Scientist: The surface this nanobody covers lies on dephospho-CoA kinase from a Tissierellia bacterium, where helices, strands and loops bring hydrophobic and charged side chains together.

The target sequence is MIFKVGITGDIASGKSTVTSYLRKKGFTVIDADAISRSMTKDGSSVLREIEASFPGVVHDRKLDRKKLGRMVFSDPQKRKQLNAILHPLIRKEIRRQLDESGQIVFLDAPLLYEGGYEKEMDVVIYLALSKELQLERLMLRDGLSRQEALERMHSFDVPREEKMRKSYVIDNSGSFEDLLEKVDIFLDAFGLEKLR

The starting binder is QVQLQESGGGLVQAGGSLRLSCAASGSVLSILTTGWYRQAPGKEREFVATIDRVSNANYADSVKGRFTISRDNAKNTVYLQMNSLKPEDTAVYYCAVSKENGAVNPEDMDYWGQGTQVTVSS

A model of the two together, with the target as the first chain:
């Protein structure tokens, strides 16, 4: 049986730091964003279905990702429409990669709960970051205005409190070193070091 | 899909001690909270103690200072050390687990053991 660990968290919560550390320790980490992008690469058959639902986003068998992103960013119904097209393909590929994994695998998915992927995980790590630090990092590192940052922080369909209640929470309000120590505590508490 | 097996119950004189064990098997990685609950005849099941994966514990006021909950993650086993036992501690003790953080009430628990009898004689 393969043990499956989801990784998600607040915006700007340090997920890449955690996934890089896990890979350095020898764990397999599947990148759901990379899988999603591969489903809509140039020439993919799914682009016809996307164009039918979102006219004007596909030209010469290439997806205009920026235009599609703008269409779905502020429209929950269009996000649901796009997800219905892509979720079956992404889920199939995630399952294929999980089945090829060793005794343990991590799934890095920013929208893990919104996509319903948490139901396929044995445990989910939720990287928590205070509202003030999320805002600070979005404004300073990503160059967003305060209003843009607040909109990004509120763009998730599943409430933060629900995600944290259903997950093993790692708080990243401390140093880089504190974060890695908390990852080690998680690995030890769940007995995962021996499974890599 | 978690199975729980309690052990360690029995008959003990007032002032004595017992240690209960709860061994978990199956989908054990999904467990975030483990707890002990008890039910005396004619009474509702009540909270005794909970513990999370990193050994943070909560206790009912009636058992604080006398009972200690602990865990061995390598064995997927949670223990309840019960000291200074009183006749009012007589009950069936149940182990239960939740997939959620901060679970305390019996209604928050996802899987239950079959229970082990603890009888404290005066």
């Amino acid at each position: 049986m393969i043990f499956k660990v989801g990784i998600t968290g607040d915006i700007a919560s340090g997920k890449s730091t955690v996934t890089s550390y896990l890979r350095k320790k020898g764990f397999t980490v599947i990148d759901a964003d990379a899988i999603s992008r591969s489903m809509t690469k140039d020439g993919s058959s799914v682009l016809r279905e996307i164009e039918a639902s979102f006219p004007g986003v596909v030209h010469d068998r290439k997806l205009d990702r920026k235009k599609l992103g703008r269409m779905v960013f502020s429209d929950p119904q269009k996000r649901k429409q796009l997800n219905a097209i892509l979720h079956p393909l992404i889920r199939k590929e995630i399952r294929r990669q999980l089945d090829e994994s060793g005794q343990i695998v991590f799934l890095d998915a920013p929208l893990l709960y919104e996509g319903g992927y948490e139901k396929e995980m044995d445990v989910v790590i939720y990287l928590a970051l205070s509202k003030e630090l999320q805002l600070e990092r979005l404004m300073l590192r990503d160059g967003l205005s305060r209003q843009e940052a607040l909109e990004r922080m509120h763009s998730f369909d599943v409430p933060r409190e629900e995600k944290m209640r259903k997950s093993y929470v790692i708080d990243n309000s401390g140093s880089f070193e504190d974060l890695l120590e908390k990852v080690d505590i998680f690995l030890d508490a769940f007995g995962l070091e021996k499974l890599r | 899909q978690v199975q729980l097996q309690e052990s360690g119950g029995g008959l003990v004189q007032a002032g004595g001690s017992l240690r209960l064990s709860c061994a978990a098997s199956g989908s054990v990685l999904s467990i975030l909270t483990t707890g002990w609950y008890r039910q005396a005849p004619g009474k509702e099941r009540e909270f005794v103690a909970t513990i999370d994966r990193v050994s943070n514990a909560n206790y009912a006021d009636s058992v604080k200072g006398r009972f200690t909950i602990s865990r061995d993650n390598a064995k997927n086993t949670v223990y309840l050390q019960m000291n200074s036992l009183k006749p009012e501690d007589t009950a069936v003790y149940y182990c239960a687990v939740s997939k959620e953080n901060g679970a305390v009430n019996p209604e928050d628990m996802d899987y239950w053991g079959q229970g082990t009898q603890v009888t404290v004689s005066s």

How do they meet?

Colleague: Every structure and outcome here is predicted, and none comes from measurement. Numbering runs sequentially along each chain, without an antibody scheme. In the binder's CDR1, Leu29 rests against the target's Phe3, Asp122, Phe190 and Leu192, and Leu32 against its Ser167 and Tyr168. Arg53 in CDR2 and Asn73 in the framework reach target Ala189, while CDR3 sits by target Arg165.

Scientist: True or false: with Asn101Pro in CDR3, the binder no longer holds the target as well.

Colleague: True, it is predicted to bind far less well. Asn101 hydrogen-bonds to the backbone of target Met164 and Ser167, and its own backbone pairs with that of Arg165. With proline, no reliable binding arrangement emerges. Proline lacks both the side-chain amide and the backbone NH, so it probably cannot sustain that network. The starting design remains the incumbent, our best so far.

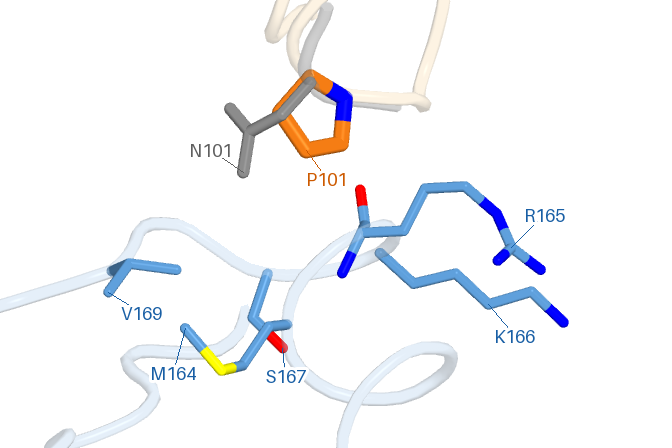
Asn101Pro laid onto the earlier design's pose near target Met164, Arg165 and Ser167, with the old side chain gray, the new one orange and target residues blue. Throughout, dashed lines are the polar contacts of just the one model drawn; the text counts only contacts that most of the models share.

Scientist: How would binding shift with Ser30Gly in CDR1?

Colleague: It is predicted to strengthen, and this candidate becomes the incumbent. Ser30 makes a backbone-to-backbone hydrogen bond with target Asp122, whereas glycine only grazes that residue. The contacts don't explain the gain, though glycine may let the loop settle more comfortably.

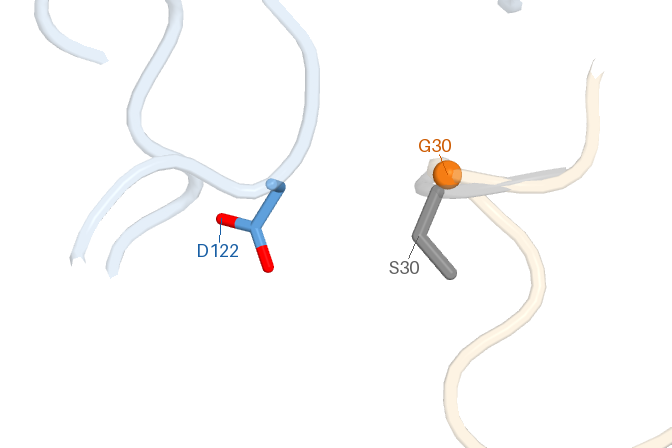
Ser30Gly beside target Asp122.

Scientist: Is Leu29Phe worth pursuing on top of that?

Colleague: No, predicted binding is worse. The ring keeps leucine's contacts with target Phe3 and Asp122 but loses Phe190 and Leu192. It is still hydrophobic, so its bulk or flat shape may be the difficulty.

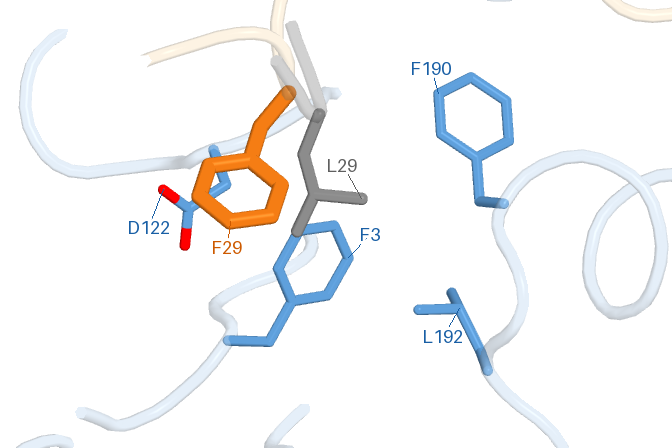
Leu29Phe among target Phe3, Asp122, Phe190 and Leu192.

Scientist: With Leu29Val instead, would you call the result stronger or weaker?

Colleague: Much weaker, by prediction. Valine also keeps only target Phe3 and Asp122, and binder Asn73 stops resting against target Ala189. Branching so close to the backbone may change how the loop, and with it the binder, sits.

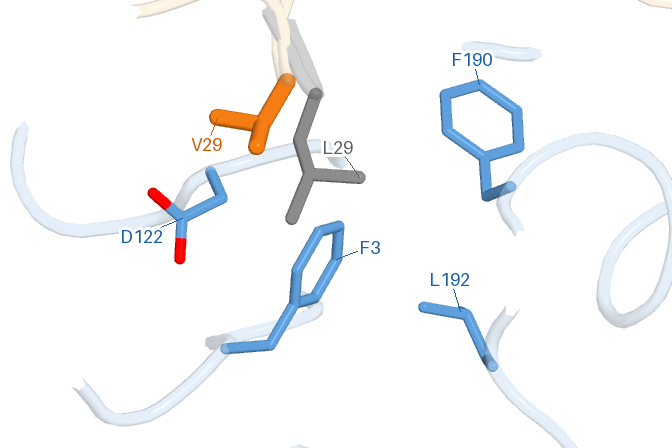
Leu29Val with target Phe3, Asp122, Phe190 and Leu192.

Scientist: True or false: Arg53Leu in CDR2 falls short of the incumbent.

Colleague: True, and by a wide predicted margin. Arg53 hydrogen-bonds to the backbone of target Ala189 and lies against Phe190. Leucine's side chain cannot donate that bond, which may be why this candidate has no dependable placement on the target.

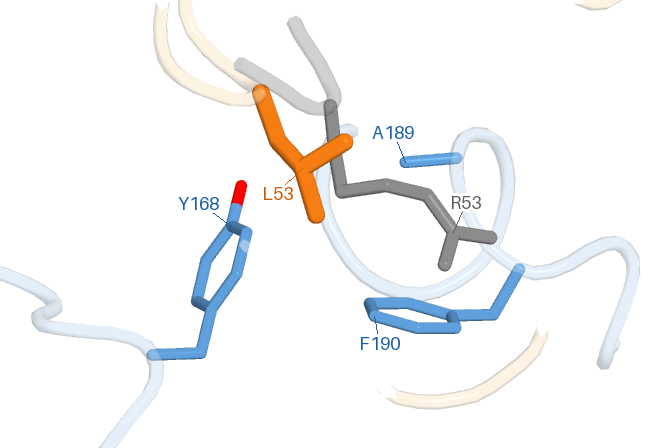
Arg53Leu near target Tyr168, Ala189 and Phe190.

Scientist: What would Arg53Ile do to binding?

Colleague: It is expected to weaken greatly, again without a convincing bound arrangement. Isoleucine offers a different hydrophobic shape, but it too lacks arginine's reach and the polar tip that meets target Ala189. Arg53 stays.

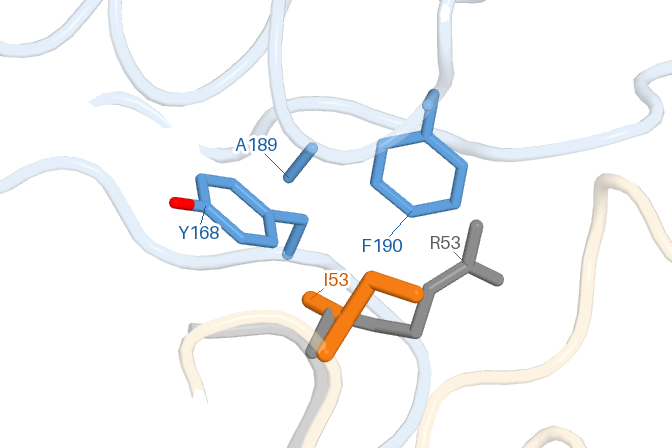
Arg53Ile near target Tyr168, Ala189 and Phe190.

Scientist: Back in CDR1, is Leu29Gly worth taking up?

Colleague: Not for binding, which is predicted to be about the same, so the incumbent stands. Leucine's packing gives way to faint contact with target Phe3, Asp122, Val123 and Phe190. Since removing the side chain costs so little, lost packing alone cannot explain phenylalanine and valine. They may impose an awkward fit that flexible glycine avoids.

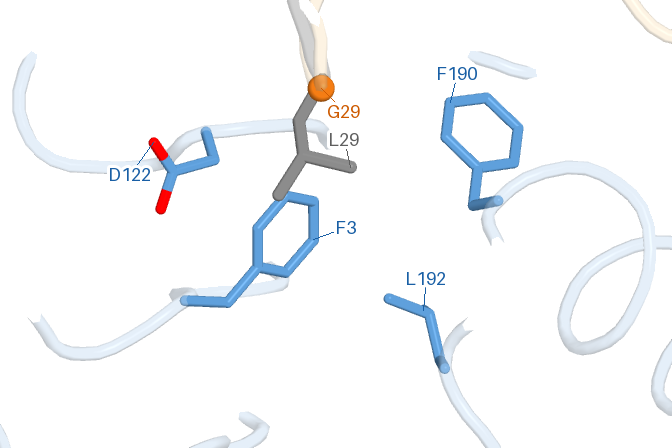
Leu29Gly with target Phe3, Asp122, Phe190 and Leu192.

Scientist: Would Glu100Leu in CDR3 make a stronger or weaker binder?

Colleague: Stronger, as modelled, and it joins Ser30Gly in the incumbent. Glu100 lies against target Arg165 and forms a salt bridge with it. Leucine keeps the packing, and binder Asp108 takes over the salt bridge, although binder Asn101 loses its bond to target Ser167. The division of labour may suit arginine, which has a hydrocarbon stem for leucine to cover and a charged tip for aspartate to pair with.

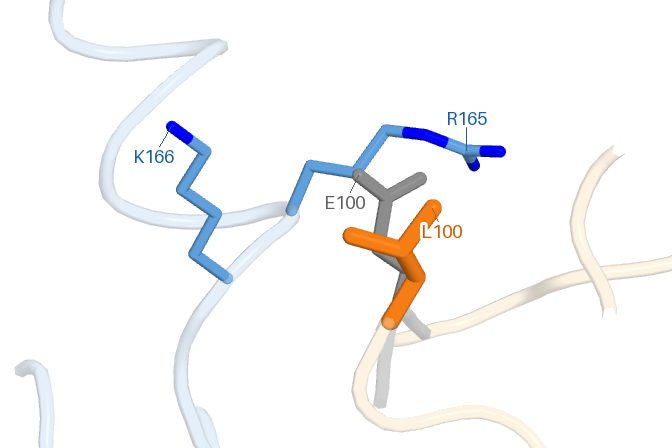
Glu100Leu beside target Arg165 and Lys166.

Scientist: True or false: with Arg53Phe, the binder no longer matches this incumbent.

Colleague: True, its computed binding is far poorer, and it cannot be placed with any certainty. A ring could in principle lie against target Phe190, as arginine does, but could not replace the hydrogen bond to Ala189. That shortcoming is shared with leucine and isoleucine, and plausibly accounts for all three.

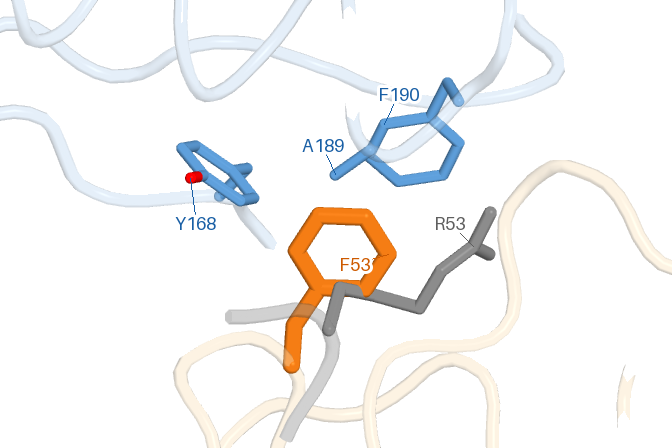
Arg53Phe near target Tyr168, Ala189 and Phe190.

Scientist: How would binding respond to Ile31Glu in CDR1?

Colleague: It is predicted to drop sharply. Ile31 only brushes target Phe190, yet the glutamate candidate finds no trustworthy binding position. A charge may be costly beside this hydrophobic patch, or isoleucine may support the loop's shape.

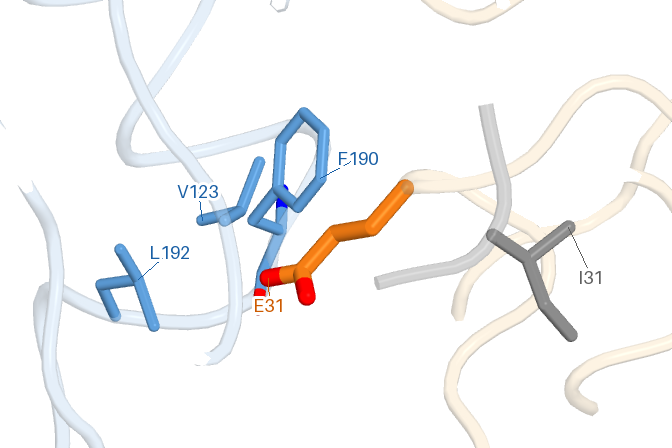
Ile31Glu laid onto the earlier design's pose near target Val123, Phe190 and Leu192.

Scientist: Is Thr34Met, also in CDR1, worth pursuing?

Colleague: No, it is expected to bind far worse. Neither residue touches the target consistently. Elsewhere, binder Arg53 gains packing against target Ala189, while binder Leu29 loses target Phe190. The effect seems indirect, perhaps because the longer side chain displaces the binding loops.

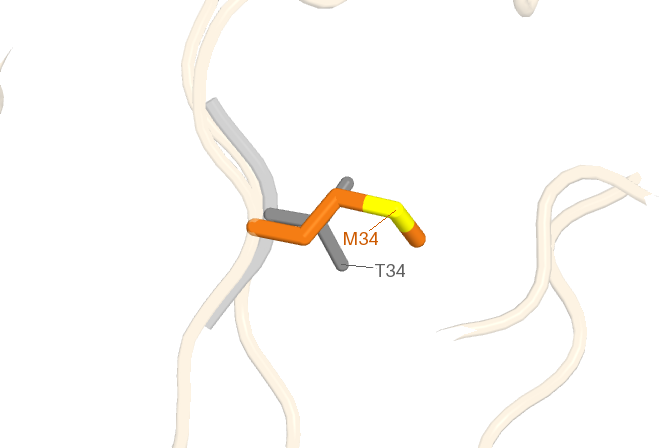
Thr34Met, with no target residue close enough to be drawn.

Scientist: If Asp108Asn were made in CDR3, would binding be stronger or weaker?

Colleague: Weaker, the prediction says. Asp108 has the salt bridge to target Arg165, and asparagine makes no lasting target contact. This substitution nearly preserves size and shape, which points to the negative charge as what matters.

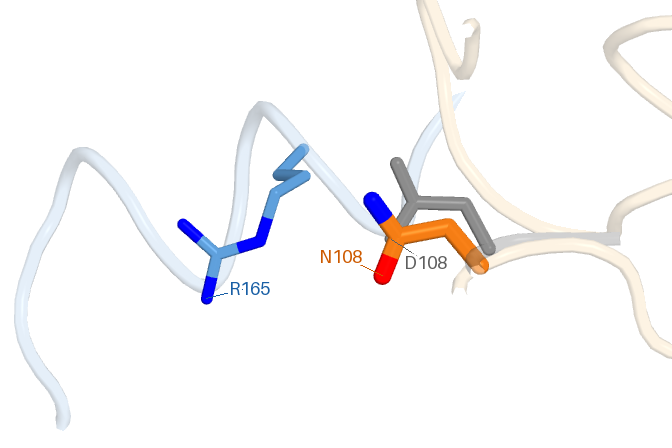
Asp108Asn beside target Arg165.

Scientist: True or false: Asn101Tyr binds less well than the incumbent.

Colleague: True, the predicted loss is large. In the incumbent, Asn101 nestles against target Arg165 and holds it through backbone hydrogen bonding. With tyrosine, no credible complex appears. Unlike proline it keeps a backbone NH, so the likelier trouble is a large ring where a compact amide fits.

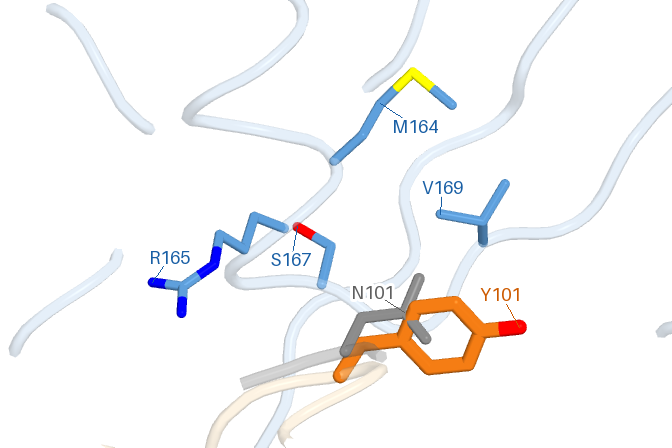
Asn101Tyr near target Met164, Arg165, Ser167 and Val169.

Scientist: How would binding shift if the binder took on Asp108Trp?

Colleague: It is expected to weaken a great deal. Tryptophan gives up the salt bridge to target Arg165 and finds no stable contact of its own. Binder Leu29 also loses target Asp122, and binder Asn73 loses its hydrogen bond to target Ala189. The added bulk may unsettle the wider interface, which would explain a heavier cost than asparagine's.

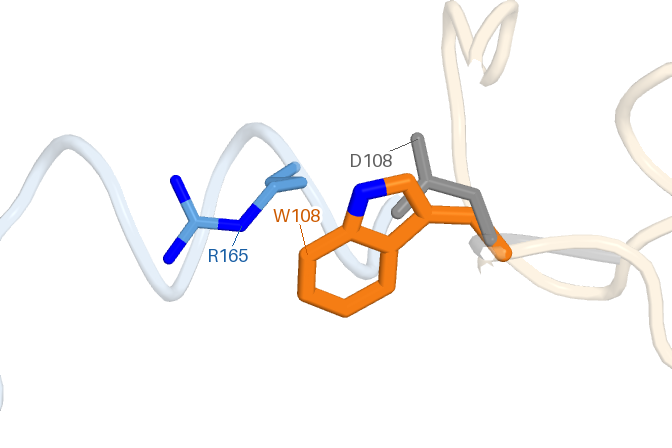
Asp108Trp beside target Arg165.

Scientist: Is the Leu29Arg candidate worth pursuing?

Colleague: Yes, it is predicted to bind better and becomes the incumbent. Leucine at this stage touches target Phe3, Asp122 and Phe190. Arginine keeps Phe3 and Asp122, adds a salt bridge with Asp122, and hydrogen-bonds to the backbone of target Met1 and Ile2. Both this position and binder Leu32 lose their packing against target Phe190. The new polar bonds, which none of the other side chains tried here can make, apparently outweigh that.

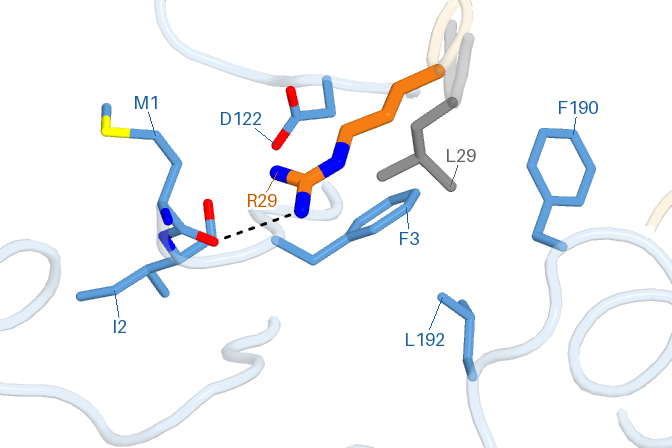
Leu29Arg among target Met1, Ile2, Phe3, Asp122, Phe190 and Leu192.

Scientist: Which design comes out best overall?

Colleague: The one carrying Leu29Arg, Ser30Gly and Glu100Leu. Its predicted binding is far better than the starting design's, and its interface is modelled with confidence.

Its sequence is QVQLQESGGGLVQAGGSLRLSCAASGSVRGILTTGWYRQAPGKEREFVATIDRVSNANYADSVKGRFTISRDNAKNTVYLQMNSLKPEDTAVYYCAVSKLNGAVNPEDMDYWGQGTQVTVSS

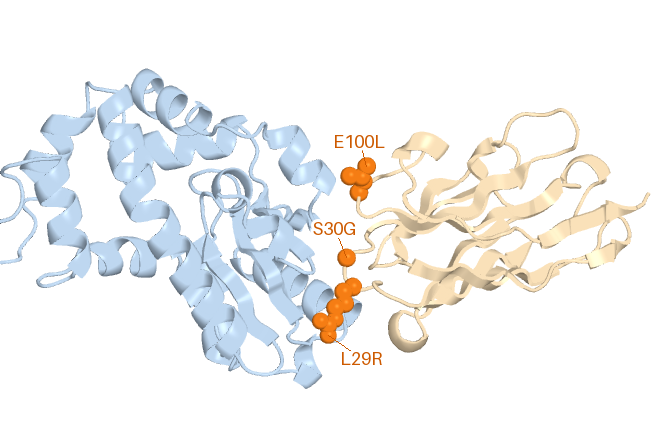
The whole final complex, with the target pale blue, the binder pale orange and the side chains that differ from the start as orange spheres.

Scientist: So what does this target want from a binder?

Colleague: The predictions favor partners for its exposed backbone and charges, set around hydrophobic packing. At binder position 29, that means arginine, whose length and positive tip suit target Asp122 and the backbone of Met1 and Ile2, with glycine next door at 30. They favor arginine at 53 too, bonding alongside binder Asn73 to the backbone of target Ala189. Binder Leu32 and Val54 cover target Tyr168, though no substitution tests them. Around target Arg165, the preferred binder residues are a hydrophobic leucine at 100, a compact asparagine at 101 and a negative aspartate at 108.

They disfavor hydrophobic replacements at 53, proline or tyrosine at 101, loss of the charge at 108, and valine or phenylalanine at 29. They also argue for keeping binder Ile31 and Thr34, where glutamate and methionine respectively carry large predicted costs even though the original residues have little or no contact with the target.